Scientist: The target is the HigA family addiction module antidote protein.

Target sequence: MINLVDPVHPGVFIREMFMEPFEISAADLSEKLHVSPSTLSRVLNGKADLSVEMALRLSRVLGRSAESWINMQTQYSLNASRKSPNVIKELDELVPIF

Starting minibinder sequence: SLFTIEQVVEDSAADLAGLLDGIPSKKDQKKFTKAFAKYMKKHYGKKNAKKVLKLAKKLEKEMQ

Folding the sequences together gives this model.
């Protein structure tokens, strides 16, 4: 059996890889990203998805490509949804056209 | 979809090598590498963190 792992939410990655080691506060990061503190806070705490616009801003301020940031969010969201019992039940009702 | 640990190790190593290439200070590069190792160990375990660091070092040399 292949060893599978759960993706980490981008907010955790940002906090643990950039903010904590370099002592970057949420206030400082939101200022540099030109977003409100509340907008950033929701992403950092996993309360909101990392949007395309946020990915572009992060790529300029922290690095990585915008695609890399979006991919991290997409992988997290797909994994979370695929594990949801209600989502599984709804998807099991769908019939493939082909 | 879920990822294999092998895919995560390869992607993480490339990610680390690429990020380090954009950091001019050797002091900051060391700090970032230490943070990345701690992150990998916390979320994927010590063995996988070591694999990532070894592969990233190889990739970093190839980029230089």
């Amino acid at each position: 059996m292949i060893n599978l792992v759960d993706p980490v939410h981008p907010g955790v990655f940002i906090r643990e890889m950039f903010m904590e080691p370099f002592e970057i506060s949420a206030a400082d990061l939101s200022e540099k990203l030109h977003v409100s503190p509340s907008t950033l806070s929701r992403v950092l705490n996993g309360k909101a998805d990392l949007s395309v616009e946020m990915a572009l801003r992060l790529s300029r301020v922290l690095g990585r490509s915008a695609e890399s940031w979006i991919n991290m969010q997409t992988q997290y969201s797909l994994n979370a949804s695929r594990k949801s019992p209600n989502v599984i039940k709804e998807l099991d009702e769908l019939v493939p056209i082909f | 979809s879920l990822f294999t640990i092998e895919q995560v190790v390869e992607d993480s190593a490339a990610d680390l090598a690429g990020l380090l290439d954009g950091i001019p200070s050797k002091k900051d590069q060391k700090k970032f590498t230490k943070a990345f190792a701690k992150y990998m160990k916390k979320h994927y375990g010590k063995k996988n963190a070591k694999k990532v660091l070894k592969l990233a070092k190889k990739l970093e040399k190839e980029m230089q």

All the structures and binding effects here come from computation, not measurement.

What happens with Phe3→Ile and His43→Met in the binder?

Colleague: That design scores below the start. Ile3 keeps the loop's backbone hydrogen bond to target Val5, and rests against target Val5 and Pro7 instead of Gln75. In helix 2, His43 lies against target Val8 and hydrogen-bonds to Glu16, whereas methionine only grazes them. Binder Tyr39 also loses target Val8. The missing hydrogen bond is a plausible cost, though the two swaps aren't separated.

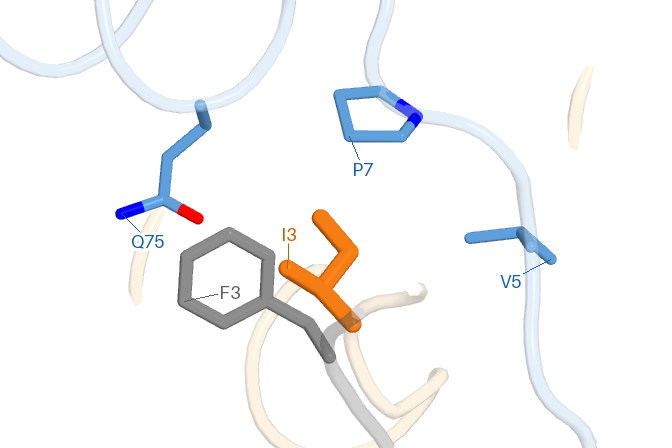
Phe3→Ile beside target Val5, Pro7 and Gln75, with the old side chain gray, the new one orange and target residues blue. These views use one predicted model apiece and draw its polar contacts as dashes; the text goes by what most predictions agree on, which may be fewer bonds.

Scientist: How does Ala35→Trp in helix 2 fare?

Colleague: Predicted binding is reduced. Alanine sits against target Pro21; tryptophan keeps that contact, reaches target Glu20 and hydrogen-bonds to the backbone of Glu16. Binder Leu19 gains target Phe18, but binder Asp28 and Lys31 both lose target Phe22, and binder Val8 loses target Val5. The bulky ring may make its new contacts at the expense of the wider fit.

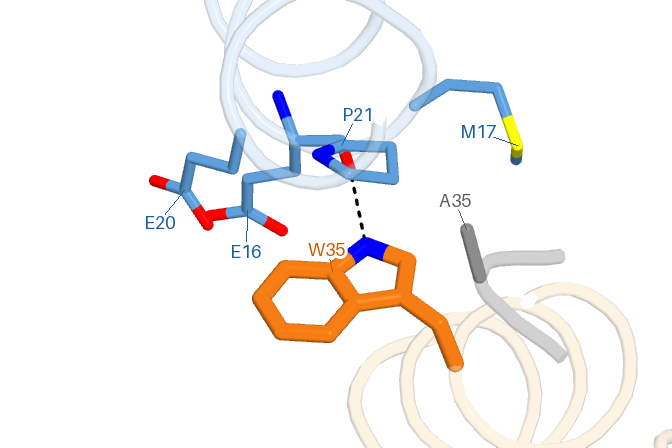
Ala35→Trp with target Glu16, Met17, Glu20 and Pro21.

Scientist: What about Leu2→Ile with Ile5→Asn?

Colleague: Predicted binding is essentially unchanged, so the start remains the running best. Leu2 only brushes target Asn79 and Arg82, while Ile2 settles against target Leu4. In helix 1, Asn5 gives up contact with target Val5 but keeps the backbone hydrogen bond to Asn3, which needs no particular side chain. Binder His43 and Tyr44 add packing with target Glu16 and Val8, respectively, so gains and losses may cancel.

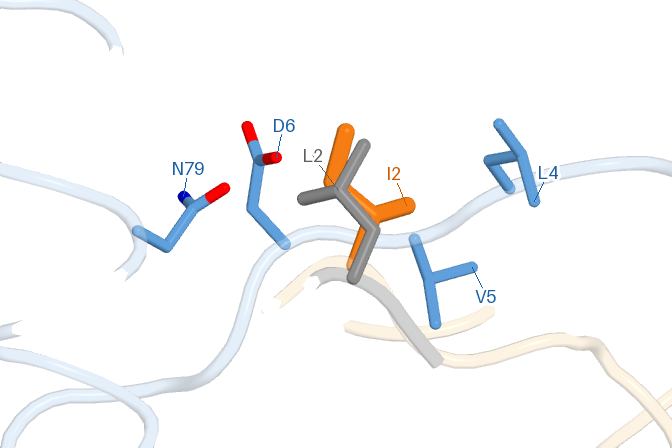
Leu2→Ile with target Leu4, Val5, Asp6 and Asn79.

Scientist: And Val9→Ile with Lys26→Pro?

Colleague: This design scores about level with the running best, and neither swap is kept. Binder position 9 is in helix 1 and position 26 is in helix 2. Neither has a lasting contact with the target before or after, which fits the outcome, although binder His43 gains packing against target Glu16.

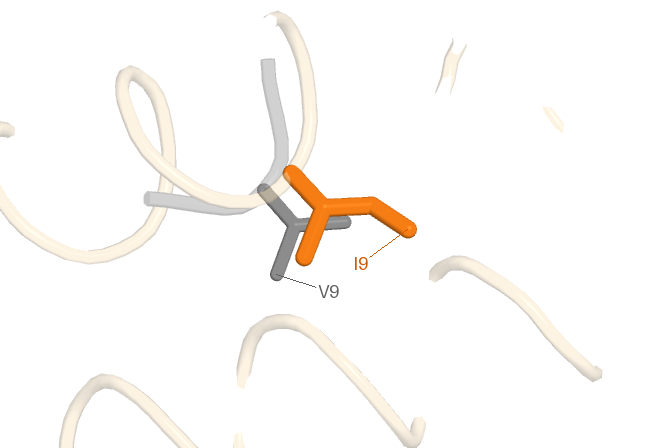
Val9→Ile, with no target residue near enough to draw.

Scientist: What do Phe32→Ser and Phe36→Trp do?

Colleague: Together they reduce predicted binding. From helix 2, Phe32 covers a hydrophobic patch formed by target Met17, Phe18 and Phe22. Small, polar serine hardly reaches it. Trp36 keeps target Met17 and adds Phe13, while binder Leu19 shifts from target Arg64 to Phe18. Uncovering the patch probably outweighs those additions, but the tryptophan could also contribute to the drop.

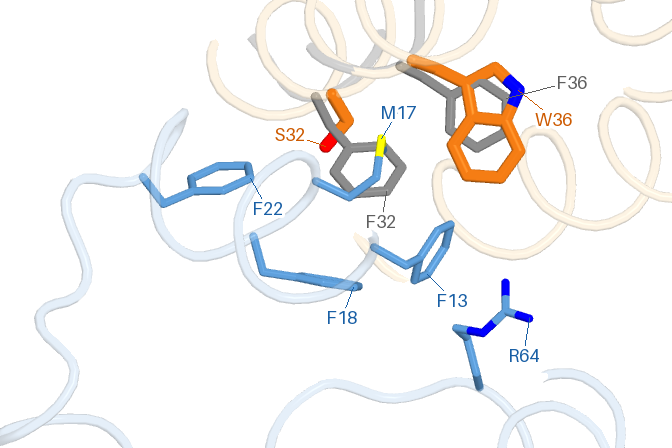
Phe32→Ser and Phe36→Trp with target Phe13, Met17, Phe18, Phe22 and Arg64.

Scientist: How about Leu2→Glu and His43→Leu?

Colleague: The pair scores below the running best. Leu43 still meets target Val8, but its hydrocarbon side chain cannot hydrogen-bond to target Glu16. Glu2 loses even leucine's faint contact with target Asn79 and Arg82. Nearby, binder Ile5 loses its backbone bond to target Asn3, and binder Val8 leaves target Val5. Either region could account for the decline.

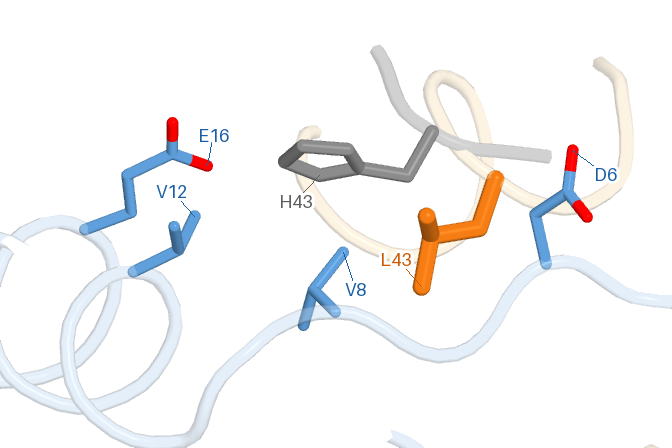
His43→Leu with target Asp6, Val8, Val12 and Glu16.

Scientist: What comes of Asp15→Thr with His43→Glu?

Colleague: Predicted binding is sharply reduced. In the running best, Asp15 in helix 1 forms a salt bridge with target Arg64, and His43 bonds to target Glu16. The new design has no reliable placement on the target, so its contacts can't be described. Chemistry suggests two problems: threonine lacks the charge for the bridge, and Glu43 would bring a negative charge near target Glu16.

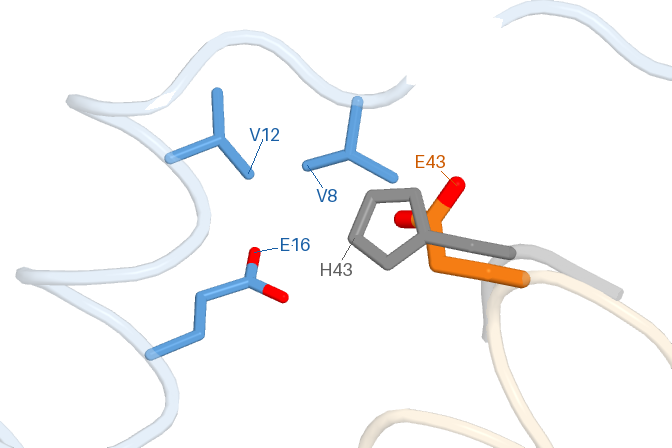
His43→Glu with target Val8, Val12 and Glu16.

Scientist: What about Phe3→Lys alone?

Colleague: It scores above the start and becomes the running best. Lys3 retains the backbone hydrogen bond to target Val5 but drops phenylalanine's contact with target Gln75. Binder Leu2 now leans on target Pro7, while binder Ile5 loses its packing against target Asn3. Perhaps a flexible, water-friendly side chain lets the loop settle better, though the contacts don't establish that.

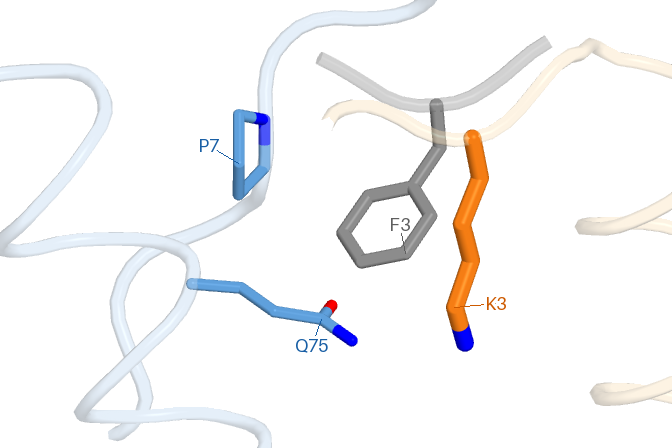
Phe3→Lys with target Pro7 and Gln75.

Scientist: With Lys3 carried forward, what do Ser1→Glu and Lys42→Glu do?

Colleague: They reduce predicted binding. Lys42 in helix 2 lies against target Glu16 and forms a salt bridge with it. Glutamate replaces that attraction with two neighboring negative charges, the likeliest source of the loss. Binder position 1 stays peripheral: serine skims target Arg82, and glutamate skims target Gln75 and Arg82.

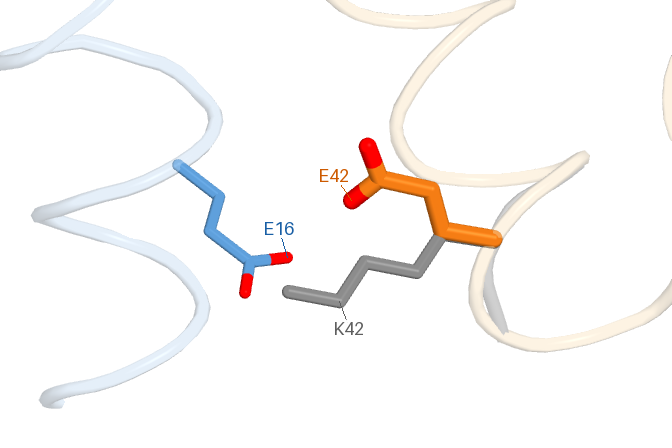
Lys42→Glu with target Glu16.

Scientist: How does Ala35→Val compare?

Colleague: Predicted binding is about unchanged, so alanine stays. Valine maintains the contact with target Pro21 and adds Met17. The site seems to accommodate a modestly larger hydrophobic side chain without rewarding it, whereas tryptophan was apparently too much.

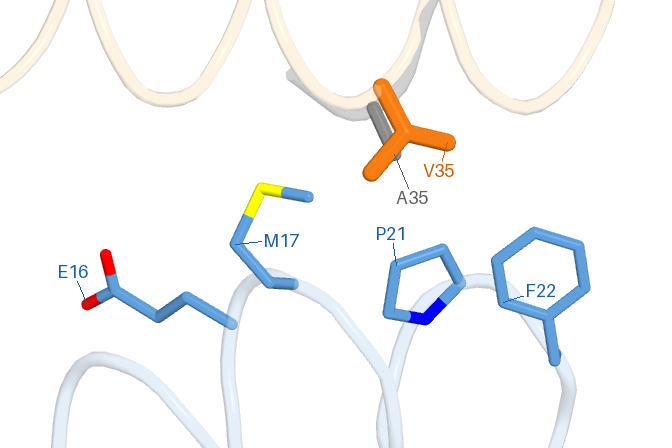
Ala35→Val with target Glu16, Met17, Pro21 and Phe22.

Scientist: And Leu19→Ile in helix 1?

Colleague: It scores roughly level with the running best and isn't kept. Leu19 at this stage touches target Phe18, Gly63 and Arg64, while isoleucine, which branches closer to the backbone, touches only Arg64. Those extra leucine contacts appear to count for little.

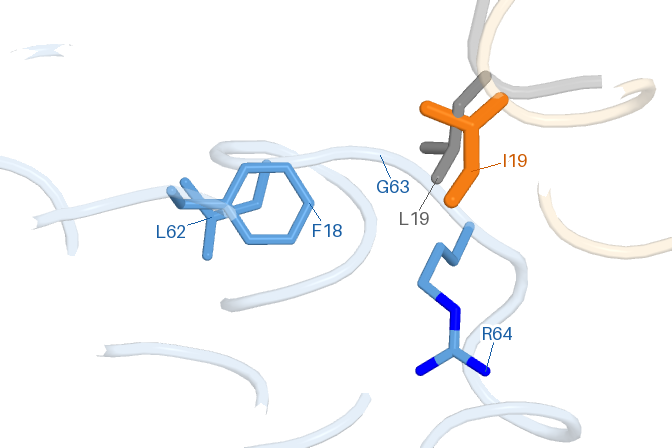
Leu19→Ile with target Phe18, Leu62, Gly63 and Arg64.

Scientist: What happens with Tyr39→Trp and Lys42→Ala?

Colleague: That design scores far below the running best. Tyr39 in helix 2 nestles among target Val8, Phe13, Glu16 and Met17. Tryptophan keeps them all and adds target Val12, but Ala42 loses both the packing and the salt bridge with target Glu16. The lost charge pair, an awkward fit for the larger ring, or both could be responsible.

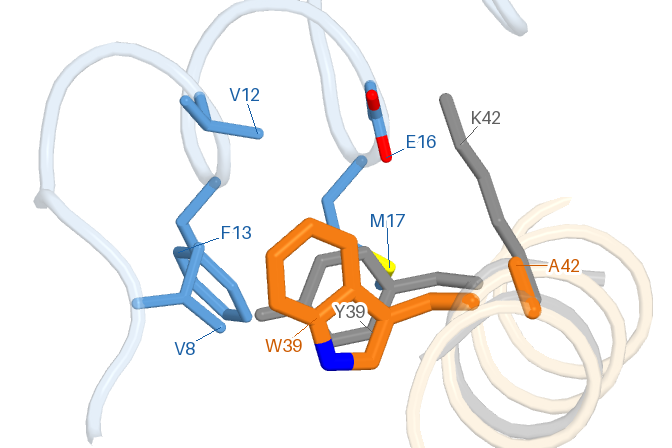
Tyr39→Trp and Lys42→Ala with target Val8, Val12, Phe13, Glu16 and Met17.

Scientist: What does Tyr39→Ile do on its own?

Colleague: Predicted binding is greatly reduced. Isoleucine still meets target Phe13, Glu16 and Met17, but not Val8. Target Glu16 also loses its packing with binder Lys42 and its hydrogen bond with binder His43. New contacts from binder Ala35, Phe36 and Tyr44 don't compensate. This suggests that the tyrosine both fills its site and helps position its neighbors.

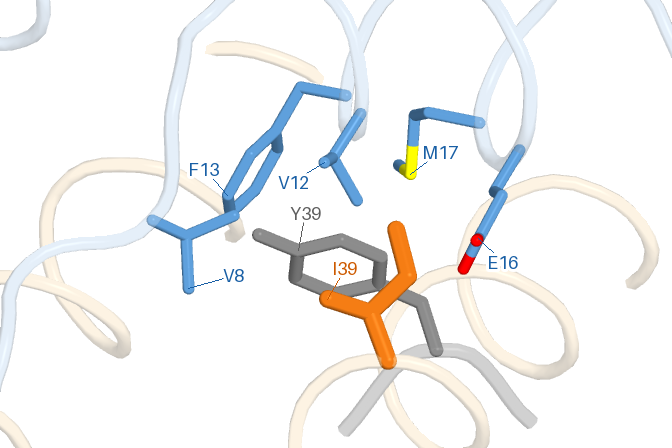
Tyr39→Ile with target Val8, Val12, Phe13, Glu16 and Met17.

Scientist: And Tyr39→Val?

Colleague: It also scores far below the running best. Valine reaches only target Glu16 and Met17, leaving Val8 and Phe13. Taken with isoleucine, this implies that a short, branched side chain cannot span the surface covered by tyrosine's long, flat ring. Being hydrophobic doesn't seem to be enough.

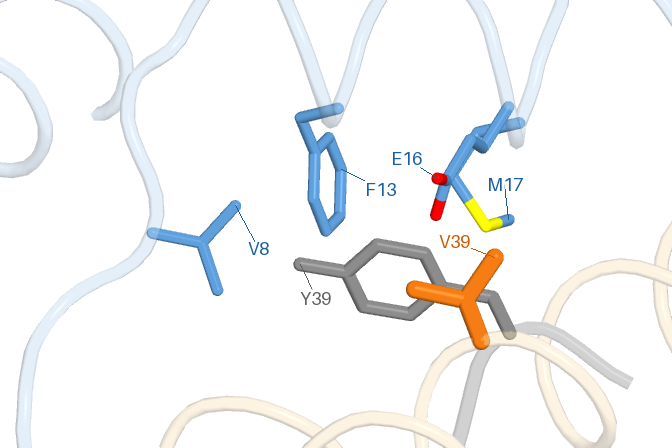
Tyr39→Val with target Val8, Phe13, Glu16 and Met17.

Scientist: How do Ser1→Glu and Ala35→Lys fare?

Colleague: They strongly reduce predicted binding. Glu1 again only grazes target Gln75 and Arg82. Lys35 rests on target Pro21 as alanine does, but binder Tyr39 and His43 both lose target Val8. A long side chain at 35 may disturb how helix 2 sits, although Glu1 never appears alone and could share the blame.

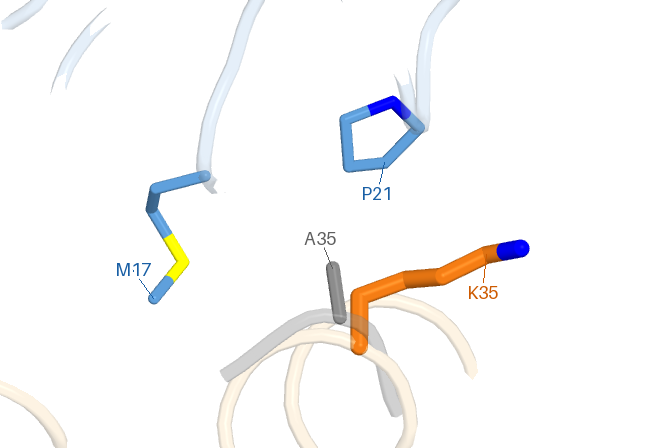
Ala35→Lys with target Met17 and Pro21.

Scientist: What about Phe36→Lys with Glu60→Phe?

Colleague: Predicted binding is improved, and both swaps join the running best. Lys36 touches target Met17 as phenylalanine does, presumably through the hydrocarbon part of its side chain. Target Met17 gains contact with binder Ala35 and loses it with binder Phe32. Position 60, in binder helix 3, has no stable target contact either way. These contacts don't explain the gain, and neither swap can be credited alone.

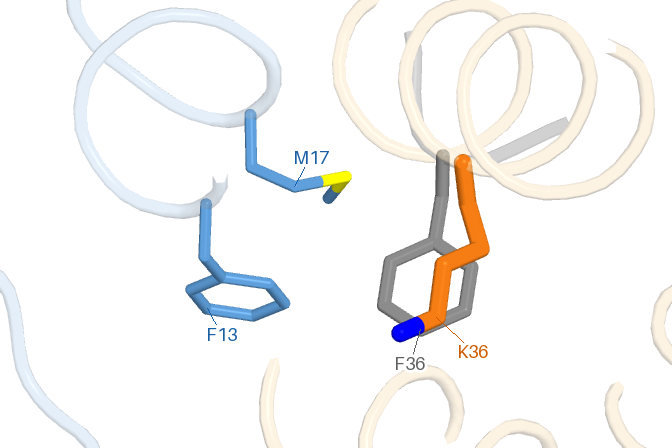
Phe36→Lys with target Phe13 and Met17.

Scientist: What comes of Ile23→Met and Phe32→Met?

Colleague: The design scores above the running best, so both are kept. In a binder loop, Met23 just reaches target Phe22, where isoleucine has no consistent contact. Met32 keeps phenylalanine's contacts with target Phe18 and Phe22, while binder Ala35 loses target Met17. Unlike serine, methionine is long and hydrophobic enough to cover those rings, and its flexibility may help, but the gain belongs to the pair.

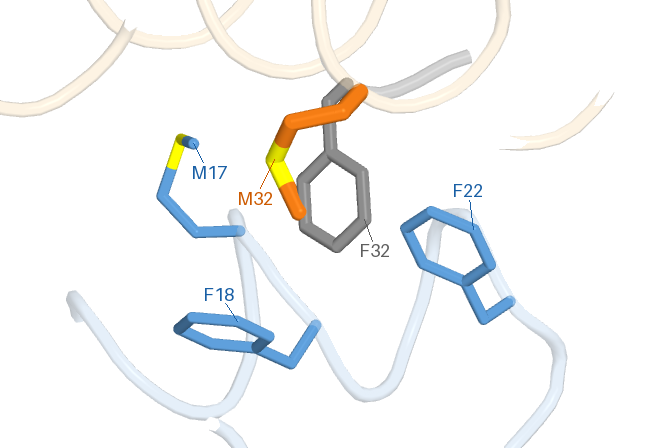
Phe32→Met with target Met17, Phe18 and Phe22.

Scientist: Which design is best overall?

Colleague: The one carrying Phe3→Lys, Ile23→Met, Phe32→Met, Phe36→Lys and Glu60→Phe. It scores far above the start, and its interface is predicted with confidence.

Final sequence: SLKTIEQVVEDSAADLAGLLDGMPSKKDQKKMTKAKAKYMKKHYGKKNAKKVLKLAKKLFKEMQ

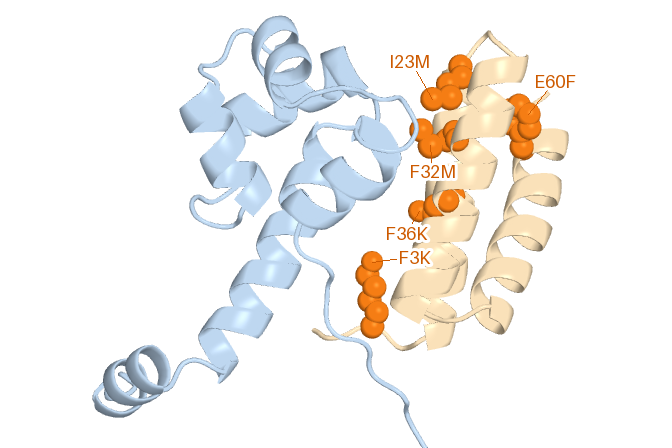
The whole final complex, with the target pale blue, the binder pale orange and side chains that differ from the start as orange spheres.

Scientist: What does this target want from a binder?

Colleague: The predictions favor an interface built around binder helix 2, with Tyr39 spanning target Val8, Phe13, Glu16 and Met17. Beside it, they favor a positive charge at binder position 42 and a hydrogen-bonding histidine at 43, both engaging target Glu16. Binder position 32 suits a sizeable hydrophobic side chain over target Phe18 and Phe22, and an acidic Asp15 complements target Arg64. Apart from Tyr39, those preferences are inferred from paired swaps.

Binder position 35 does best with something small, alanine or valine, against target Pro21, and lysine can serve at 36 against target Met17. Binder positions 3 and 5 hold target Val5 and Asn3 through backbone hydrogen bonds, with lysine preferred to phenylalanine at 3.

In the binder, the predictions argue against short, branched replacements for Tyr39, long or bulky side chains at 35, a small polar residue at 32, and swaps at 42 or 43 that take a partner from target Glu16 or confront it with another negative charge.